The target is a DUF6036 domain-containing protein from Acidobacteriota.

Target sequence: MAENPDYRELLQLLNEFEVEYLIVGGYAVMKYGEPRYTKDLDVWVHNSAQNSVRVIQALKKFGAPLDHDGINAETFAEKQVVYQIGIAPVRIDILTEITAVDFSDAWKKRVPSSFFGVPVHFISLDDLSTNKRALGRSSDLTDLQKSPDRGKPKK

Starting minibinder sequence: RFPFFDNFEASLYRVLPGGRIRGTVRPKPNVSVTDEDVERFARRVLKEKLNIRVKDVSIEYRDGKFIELAIEVQ

Predicted complex (target, then binder):
């Protein structure tokens, strides 16, 4: 149903600045499983120095509140960073790490797709399954069980 | 721009050397948040996005624009 123009705008900017990113979380689950409502667009970015600069450039052009959070060009080069910006009715998360999956490995398996008319990169089903198994969430495990017959993750 | 159901418009969480976590949370303009709201929000985000179980959350600084948190990990 609802197209979110802020999601589209952010993703276009990430592409414009050549950011390496993967869509993960709830929207990735929707891609491979049942439709569901999620509040968060989860964007996993490569935590390299070069990519961090590109992320900051995209966020600045997007109009994200960067000046008051101690954010600088090196912020997204760190592991285990979460930056959230709240836009109604949903939220955008920029992450540098997800559980149990390495970005460089996941990037090689990225799945090109479309998100509201924008070309994007999704995490692969295999890597999504690995991530969700490691998190142990009951609802996420149920979604994986509805995926095609190759959704058996390794520990 | 759009209304949210929660009270926060931005947040940043970083794991620092030594395993301490620093958080910075920015409430929406004209919204009052309690310490409990901030703690609940931080715990949820860190568990859901980083798979981190929080032991304790302390507010280190508060002004009208943002709130700084010191977060202990279990």
């Amino acid at each position: 149903m609802a197209e979110n123009p802020d999601y589209r705008e952010l993703l276009q900017l990430l592409n414009e600045f050549e950011v390496e990113y993967l869509i993960v979380g709830g929207y990735a689950v929707m891609k491979y499983g049942e439709p569901r409502y999620t509040k968060d667009l989860d964007v996993w970015v490569h935590n390299s120095a070069q990519n961090s600069v590109r992320v900051i450039q995209a966020l600045k052009k997007f109009g994200a509140p960067l000046d008051h959070d101690g954010i600088n060009a090196e912020t997204f080069a760190e592991k285990q960073v979460v930056y959230q910006i709240g836009i109604a009715p949903v939220r955008i998360d920029i992450l540098t790490e997800i559980t149990a999956v390495d970005f460089s490995d996941a990037w090689k398996k990225r799945v090109p797709s479309s998100f509201f008319g924008v070309p994007v990169h999704f995490i692969s089903l295999d890597d999504l399954s690995t991530n969700k198994r490691a998190l142990g969430r009951s609802s996420d495990l149920t979604d994986l069980q509805k995926s095609p017959d190759r959704g058996k993750p390794k520990k | 721009r759009f209304p949210f159901f929660d009270n926060f418009e931005a947040s940043l969480y970083r794991v620092l050397p030594g395993g301490r976590i620093r958080g910075t949370v920015r409430p929406k303009p004209n919204v009052s948040v309690t310490d409990e709201d901030v703690e609940r929000f931080a715990r949820r985000v860190l568990k859901e996005k980083l798979n981190i179980r929080v032991k304790d959350v302390s507010i280190e600084y508060r002004d009208g624009k943002f709130i700084e948190l010191a977060i202990e990990v279990q």

All structures and effects on binding are computational predictions, not measurements.

## Variant 1: Lys49 to Ala

Lys49, in the binder's second helix, forms salt bridges with target Asp40, Asp42 and Asp93 and rests against Val82 and Leu95. Mutation to Ala is predicted to diminish binding. Ala keeps only the Val82 contact, and binder Asp6 and Phe8 lose their bonds to target Arg91. Leaving the acidic cluster without a positive partner is the likely main cost.

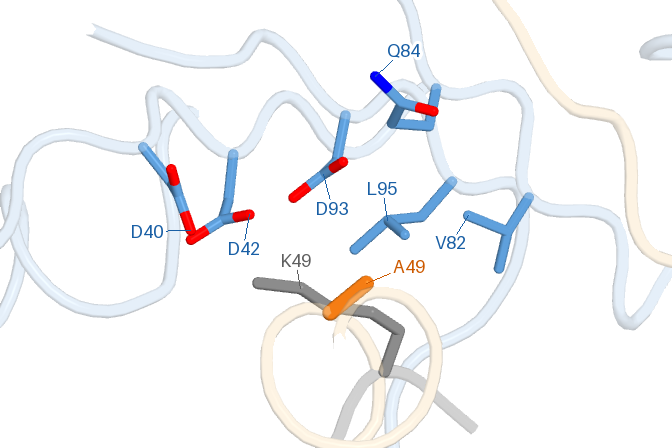
Lys49 to Ala near target Asp40, Asp42 and Asp93, with the old side chain gray, the new one orange and target residues blue. Only one of the repeated predictions is pictured each time, with dashes for its possible hydrogen bonds; only those that persist from model to model count as bonds in the text.

## Variant 2: Leu50 to Asn

Binder Leu50, in the loop after that helix, lies against target Gln80 and Val82. With Asn here, the variant comes out far behind the starting design in the prediction. Asn only grazes target Val82, Glu97 and Thr99, suggesting that a polar amide cannot replace leucine's hydrophobic packing.

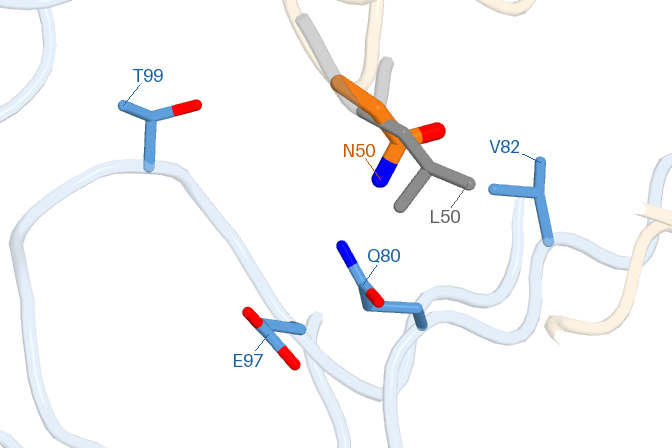
Leu50 to Asn, with target Gln80, Val82, Glu97 and Thr99.

## Variant 3: Glu9 to Ile

Glu9, in the binder's first strand, pairs its backbone with that of target Gly86. Mutation to Ile leaves predicted binding about the same and is not kept. The hydrogen bond persists, probably because it depends little on the side chain.

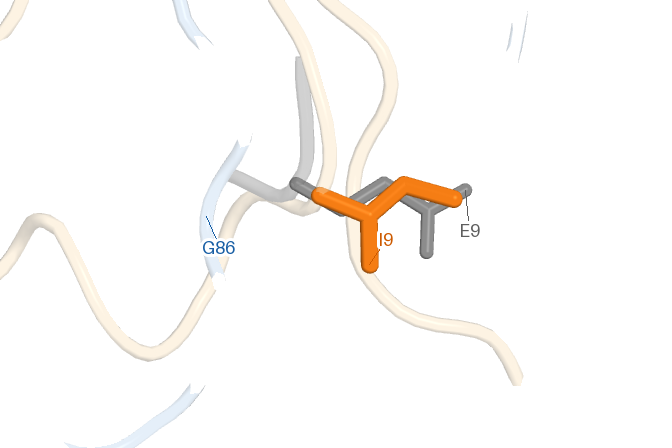
Glu9 to Ile, beside target Gly86.

## Variant 4: Lys49 to Asn

Asn replaces binder Lys49, the partner of target Asp40, Asp42 and Asp93. The variant is inferior to the starting design by the score. Asn retains the packing with target Val82 and Leu95 but forms no salt bridges, which points to the missing charge as the cause.

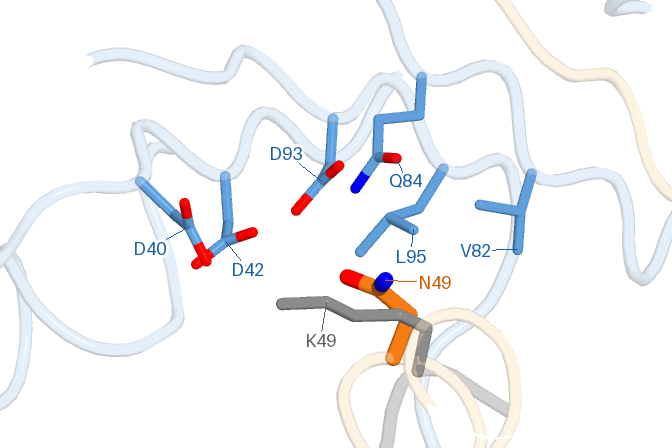
Lys49 to Asn, with target Asp40, Asp42, Val82, Asp93 and Leu95.

## Variant 5: Arg14 to Tyr

Binder Arg14, in the first strand, makes a salt bridge with target Glu78 and leans on Val81. Tyr is predicted to diminish binding sharply. The ring only brushes target Gln80 and Val81, so it apparently replaces neither the charge pairing nor the packing.

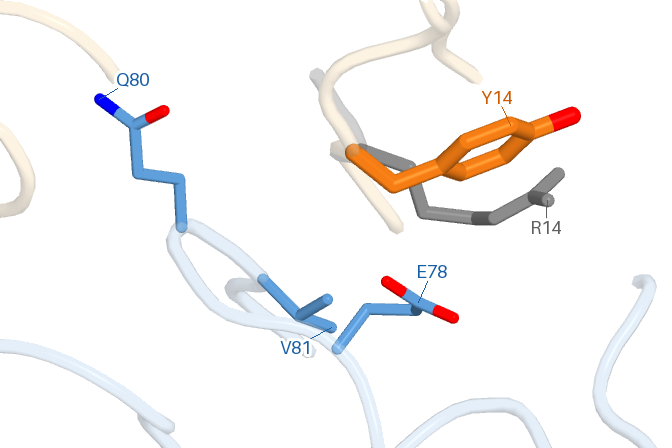
Arg14 to Tyr, with target Glu78, Gln80 and Val81.

## Variant 6: Thr24 to Arg

Thr24, in the binder's second strand, has only marginal contact with target His68 and Asp69. Mutation to Arg is predicted to boost binding, and this variant becomes the working design. Arg donates a hydrogen bond to the His68 backbone and lies against Asp69; its length and charge probably suit this acidic stretch. Elsewhere, binder Val15 gains backbone pairing with target Gln80 and binder Arg26 a salt bridge with Asp69, while binder Asp6 loses its bridge to target Arg91.

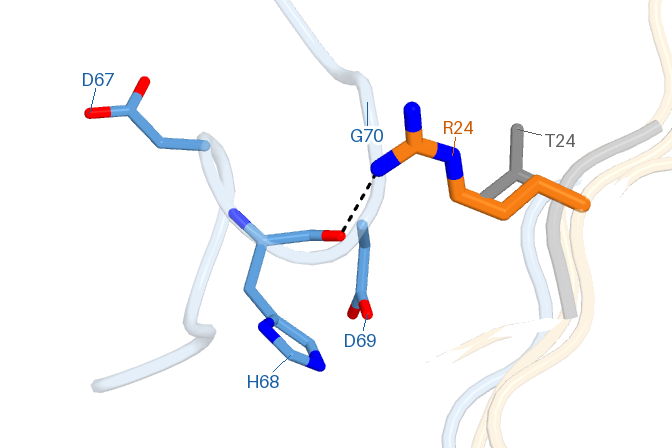
Thr24 to Arg, with target Asp67, His68, Asp69 and Gly70.

## Variant 7: Arg53 to Asp

Arg53 sits in a binder loop without lasting target contact. The Asp variant comes out level with the working design in the prediction and is set aside. Asp does not engage the target either, which likely explains why the charge reversal is tolerated.

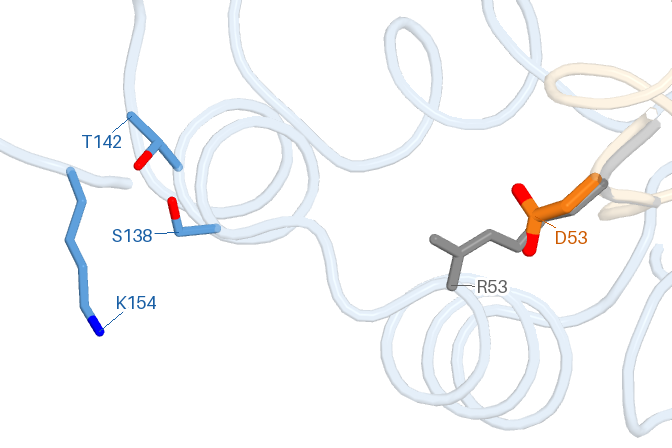
Arg53 to Asp, with target Ser138, Thr142 and Lys154.

## Variant 8: Phe5 to Glu

Phe5, in the binder's first helix, has no persistent target contact. The Glu variant is superior by the score, and Glu5 joins Arg24 in the working design. Its backbone forms a hydrogen bond with target Arg91, and a like-charge approach between binder Glu48 and target Asp40 disappears, although binder Arg26 and Lys65 lose contact with target His68. An acidic residue may also suit the surroundings of Arg91, but no salt bridge appears.

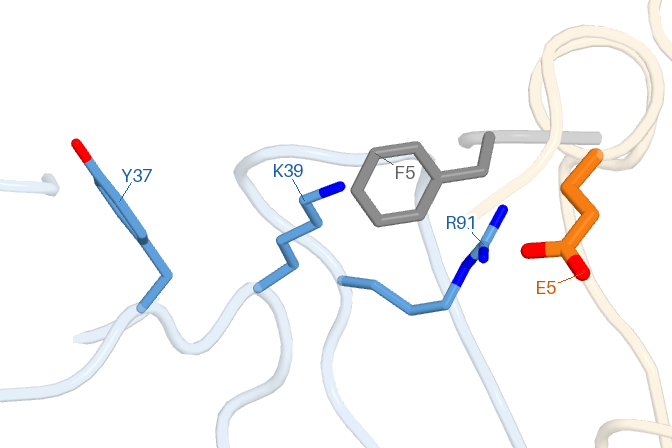
Phe5 to Glu, with target Tyr37, Lys39 and Arg91.

## Variant 9: Lys65 to Asp

Binder Lys65, a loop residue, has no regular target partner in the working design. Mutation to Asp makes little difference to the score and is not adopted. Asp65 and binder Arg26 both meet target His68, while Arg26 leaves target Pro65; these changes may offset each other.

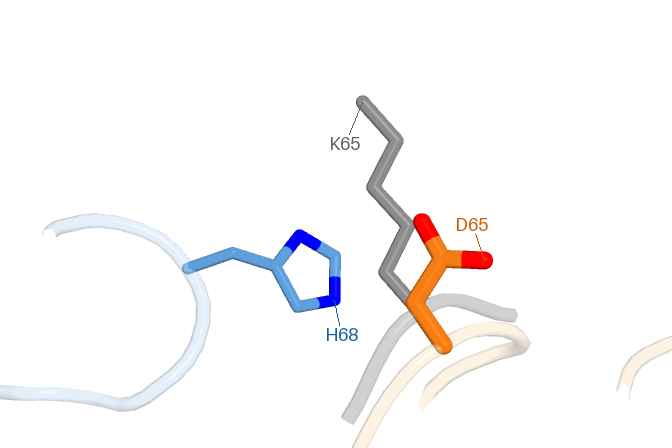
Lys65 to Asp, beside target His68.

## Variant 10: Tyr13 to Phe

Binder Tyr13, in the first strand, shares a backbone hydrogen bond with target Val82. Phe comes out behind in the prediction. It keeps that bond and adds packing against Val82, but binder Glu5, Leu12 and Arg26 lose contacts with target Arg91, Gly70 and Pro65, respectively, as others form. The local contacts do not explain why the hydroxyl matters.

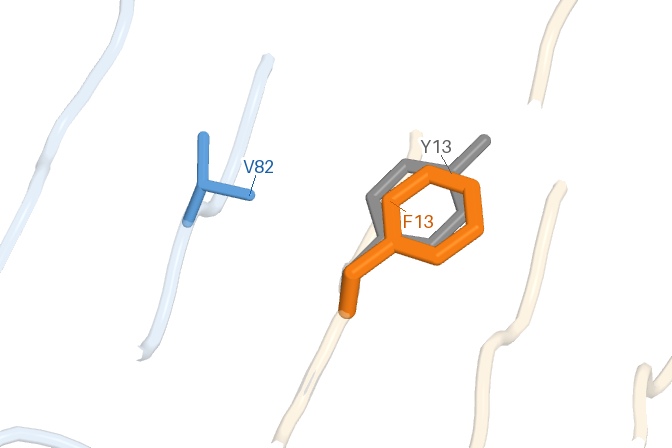
Tyr13 to Phe, beside target Val82.

## Variant 11: Ala10 to Pro

Ala10, in the binder's first strand, lightly contacts target Asp69, Tyr83, Gln84 and Ile85. The Pro variant is far inferior by the score, and the prediction cannot place it reliably on the target. Proline lacks an amide hydrogen and constrains the backbone, so it probably disrupts the strand pairing.

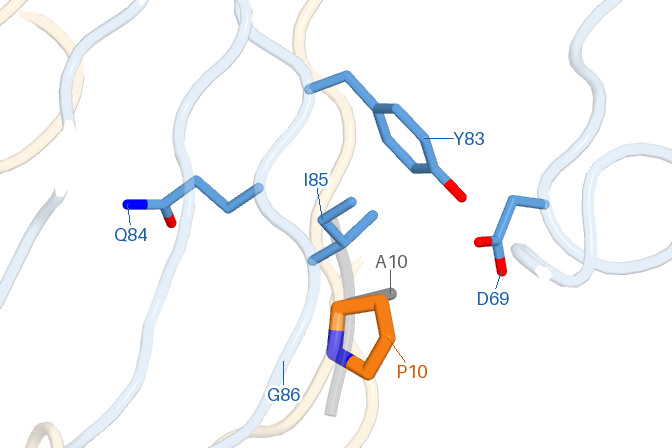
Ala10 to Pro, with target Asp69 and Tyr83 through Gly86.

## Variant 12: Asn51 to Gln

Asn51, in a binder loop, rests on target Leu135. The Gln variant is about equal to the working design by the score, so Asn stays. Gln preserves the contact and adds a hydrogen bond to target Thr99, which may do little more than replace bonds to water.

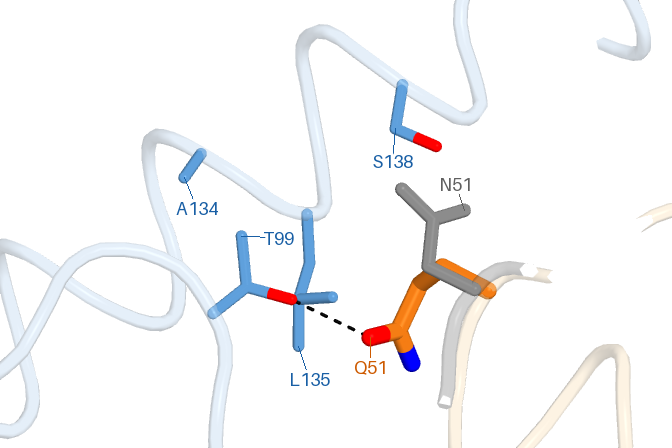
Asn51 to Gln, with target Thr99, Ala134, Leu135 and Ser138.

## Variant 13: Lys49 to Arg

Binder Lys49 pairs with target Asp40, Asp42 and Asp93 while fitting against Val82, Asp93 and Leu95. Mutation to Arg is predicted to diminish binding. The salt bridges survive, but close packing remains only with Val82. Charge alone thus seems insufficient, and the broad guanidinium group may fit less well than lysine's compact amine.

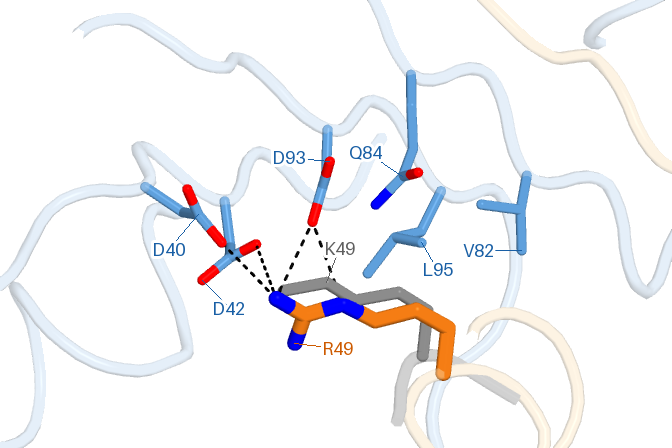
Lys49 to Arg, with target Asp40, Asp42, Val82, Asp93 and Leu95.

## Variant 14: Arg24 to Val

In the working design, Arg24 hydrogen-bonds to the backbone of target Asp67 and His68 and lies along Asp69 and Gly70. Val comes out far behind in the prediction. It merely skims His68 and Asp69, presumably because it has neither the reach nor the hydrogen bond donors of Arg.

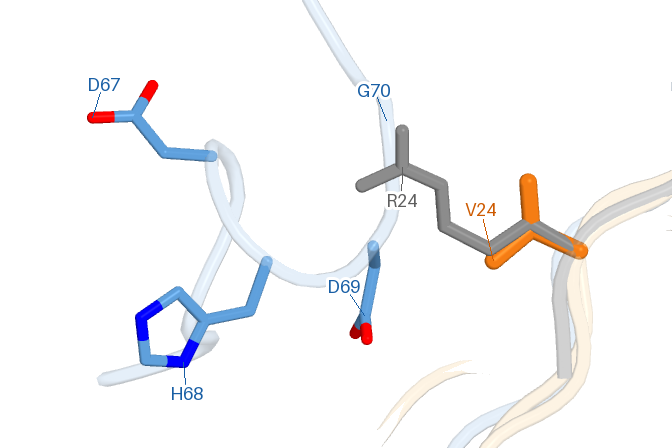
Arg24 to Val, with target Asp67 through Gly70.

## Variant 15: Ala10 to Val

Val replaces binder Ala10, which sits in loose contact with target Asp69 and Tyr83 through Ile85. The variant is inferior by the score. Val presses against Asp69 and Tyr83, but binder Leu12 and Arg24 lose their packing with target Gly70, and binder Arg14 with target Val81. The added bulk may nudge these neighbors out of position.

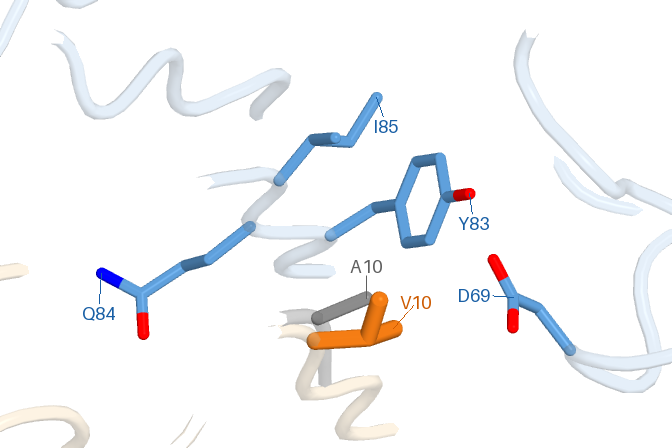
Ala10 to Val, with target Asp69, Tyr83, Gln84 and Ile85.

## Variant 16: Tyr13 to Asp

Binder Tyr13 pairs with target Val82 through the backbone. Asp here is predicted to diminish binding greatly. The hydrogen bond is lost, leaving only faint contact with target Val81. Asp favors strands less than Tyr or Phe, both of which keep the bond, so it may loosen the pairing.

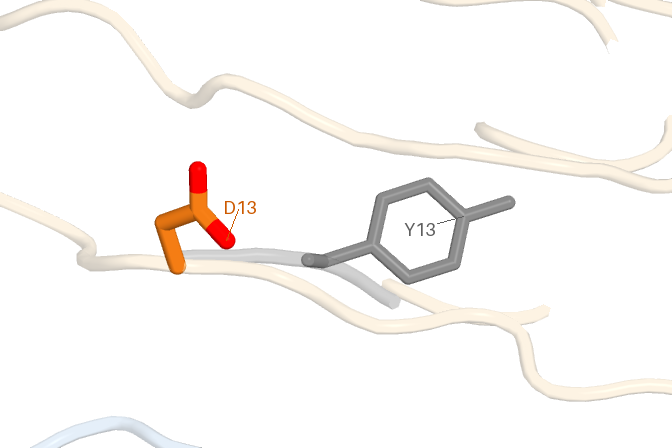
Tyr13 to Asp, with the previous binder superimposed on the new pose.

## Variant 17: Val45 to Gln

Val45, in the binder's second helix, sits against target Gln84. The Gln variant comes out behind in the prediction. A hydrogen bond to Gln84 replaces the packing, and binder Arg26 loses target Pro65. The compact nonpolar contact is apparently worth more than a bond from a flexible polar side chain.

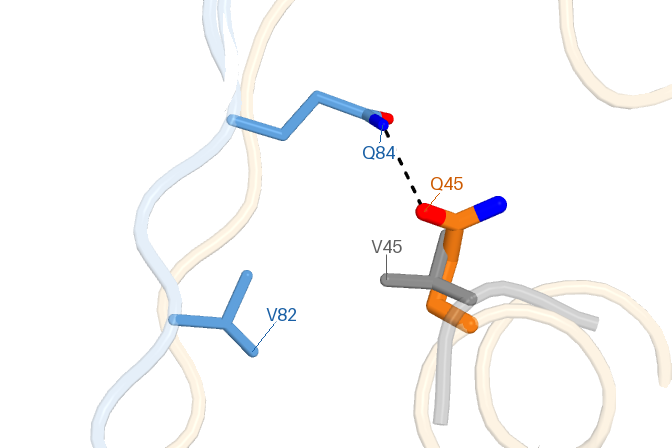
Val45 to Gln, with target Val82 and Gln84.

## Variant 18: Arg26 to His

Binder Arg26, in the second strand, touches target Pro65 and forms a salt bridge with Asp69. His is inferior by the score. It contacts and hydrogen-bonds to target Asp69 and the His68 backbone, while binder Leu12 and Arg24 lose target Gly70. The new bonds probably fail to compensate for the lost charge pair and packing.

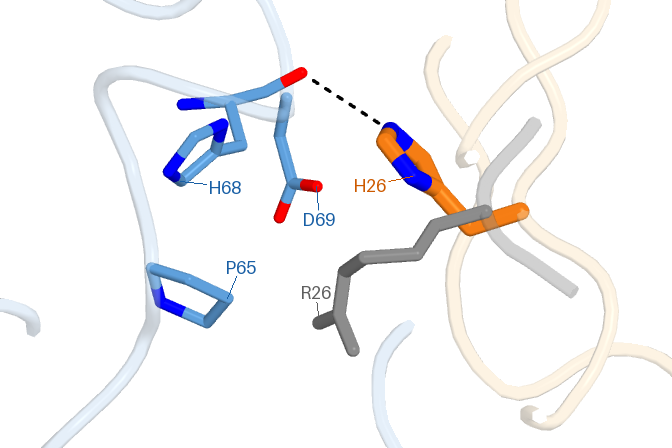
Arg26 to His, with target Pro65, His68 and Asp69.

## Variant 19: Phe41 to Tyr

Phe41, in the binder's second helix, just reaches target Gln84 and Arg91. Predicted binding is essentially unchanged with Tyr, which is not retained. The variant gains a hydrogen bond to Gln84, whose benefit may be cancelled by the cost of shedding water.

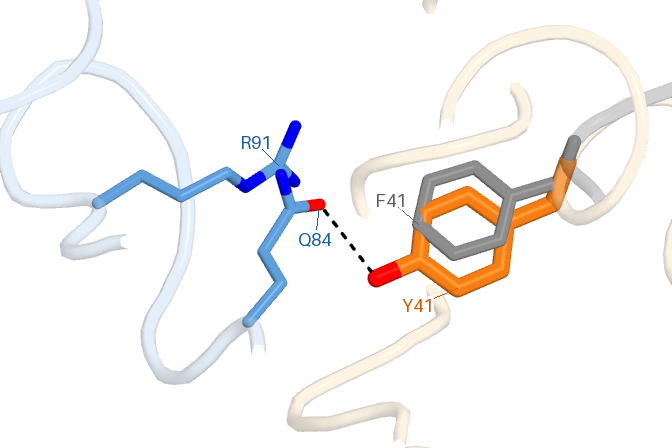
Phe41 to Tyr, with target Gln84 and Arg91.

## Final design and target preferences

The best design combines Thr24 to Arg with Phe5 to Glu. It comes out far ahead of the starting design in the prediction, with a confidently modelled interface.

Final sequence: RFPFEDNFEASLYRVLPGGRIRGRVRPKPNVSVTDEDVERFARRVLKEKLNIRVKDVSIEYRDGKFIELAIEVQ

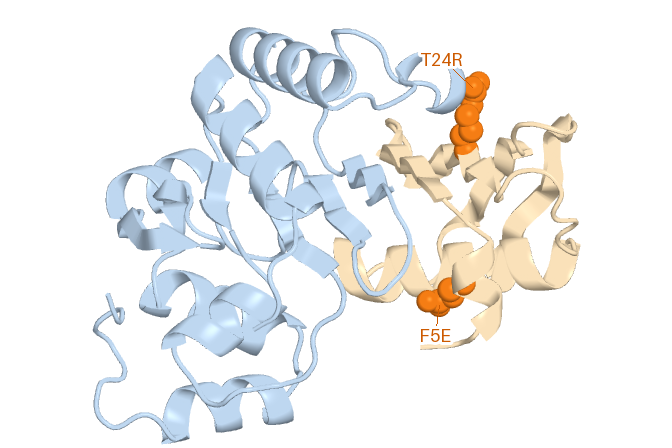
The final complex, with the target pale blue, the binder pale orange and side chains that differ from the start as orange spheres.

The predictions favor a binder strand whose residues 9, 11, 13 and 15 pair with the backbone of target Gly86, Gln84, Val82 and Gln80, while binder Leu12 nestles against target Gly70, Ile71, Thr75 and Tyr83. Along this strand, position 9 accepts Glu or Ile, position 10 prefers small Ala, position 13 prefers Tyr, and position 14 prefers Arg facing target Glu78.

Around the strand, they favor positive side chains at the target's acidic patches: Lys49, specifically, at Asp40, Asp42 and Asp93, and long Arg24 and Arg26 around Asp69. Binder Val45 and Leu50 do better as nonpolar residues against target Gln84 and Val82, and Glu is preferred to Phe at binder position 5, near target Arg91.

The predictions disfavor Pro or added bulk at binder position 10, Asp at 13, loss of these positive charges, and polar replacements at 45 and 50. Extra hydrogen bonds at 41 and 51 and charge reversals at 53 and 65 bring no clear predicted gain.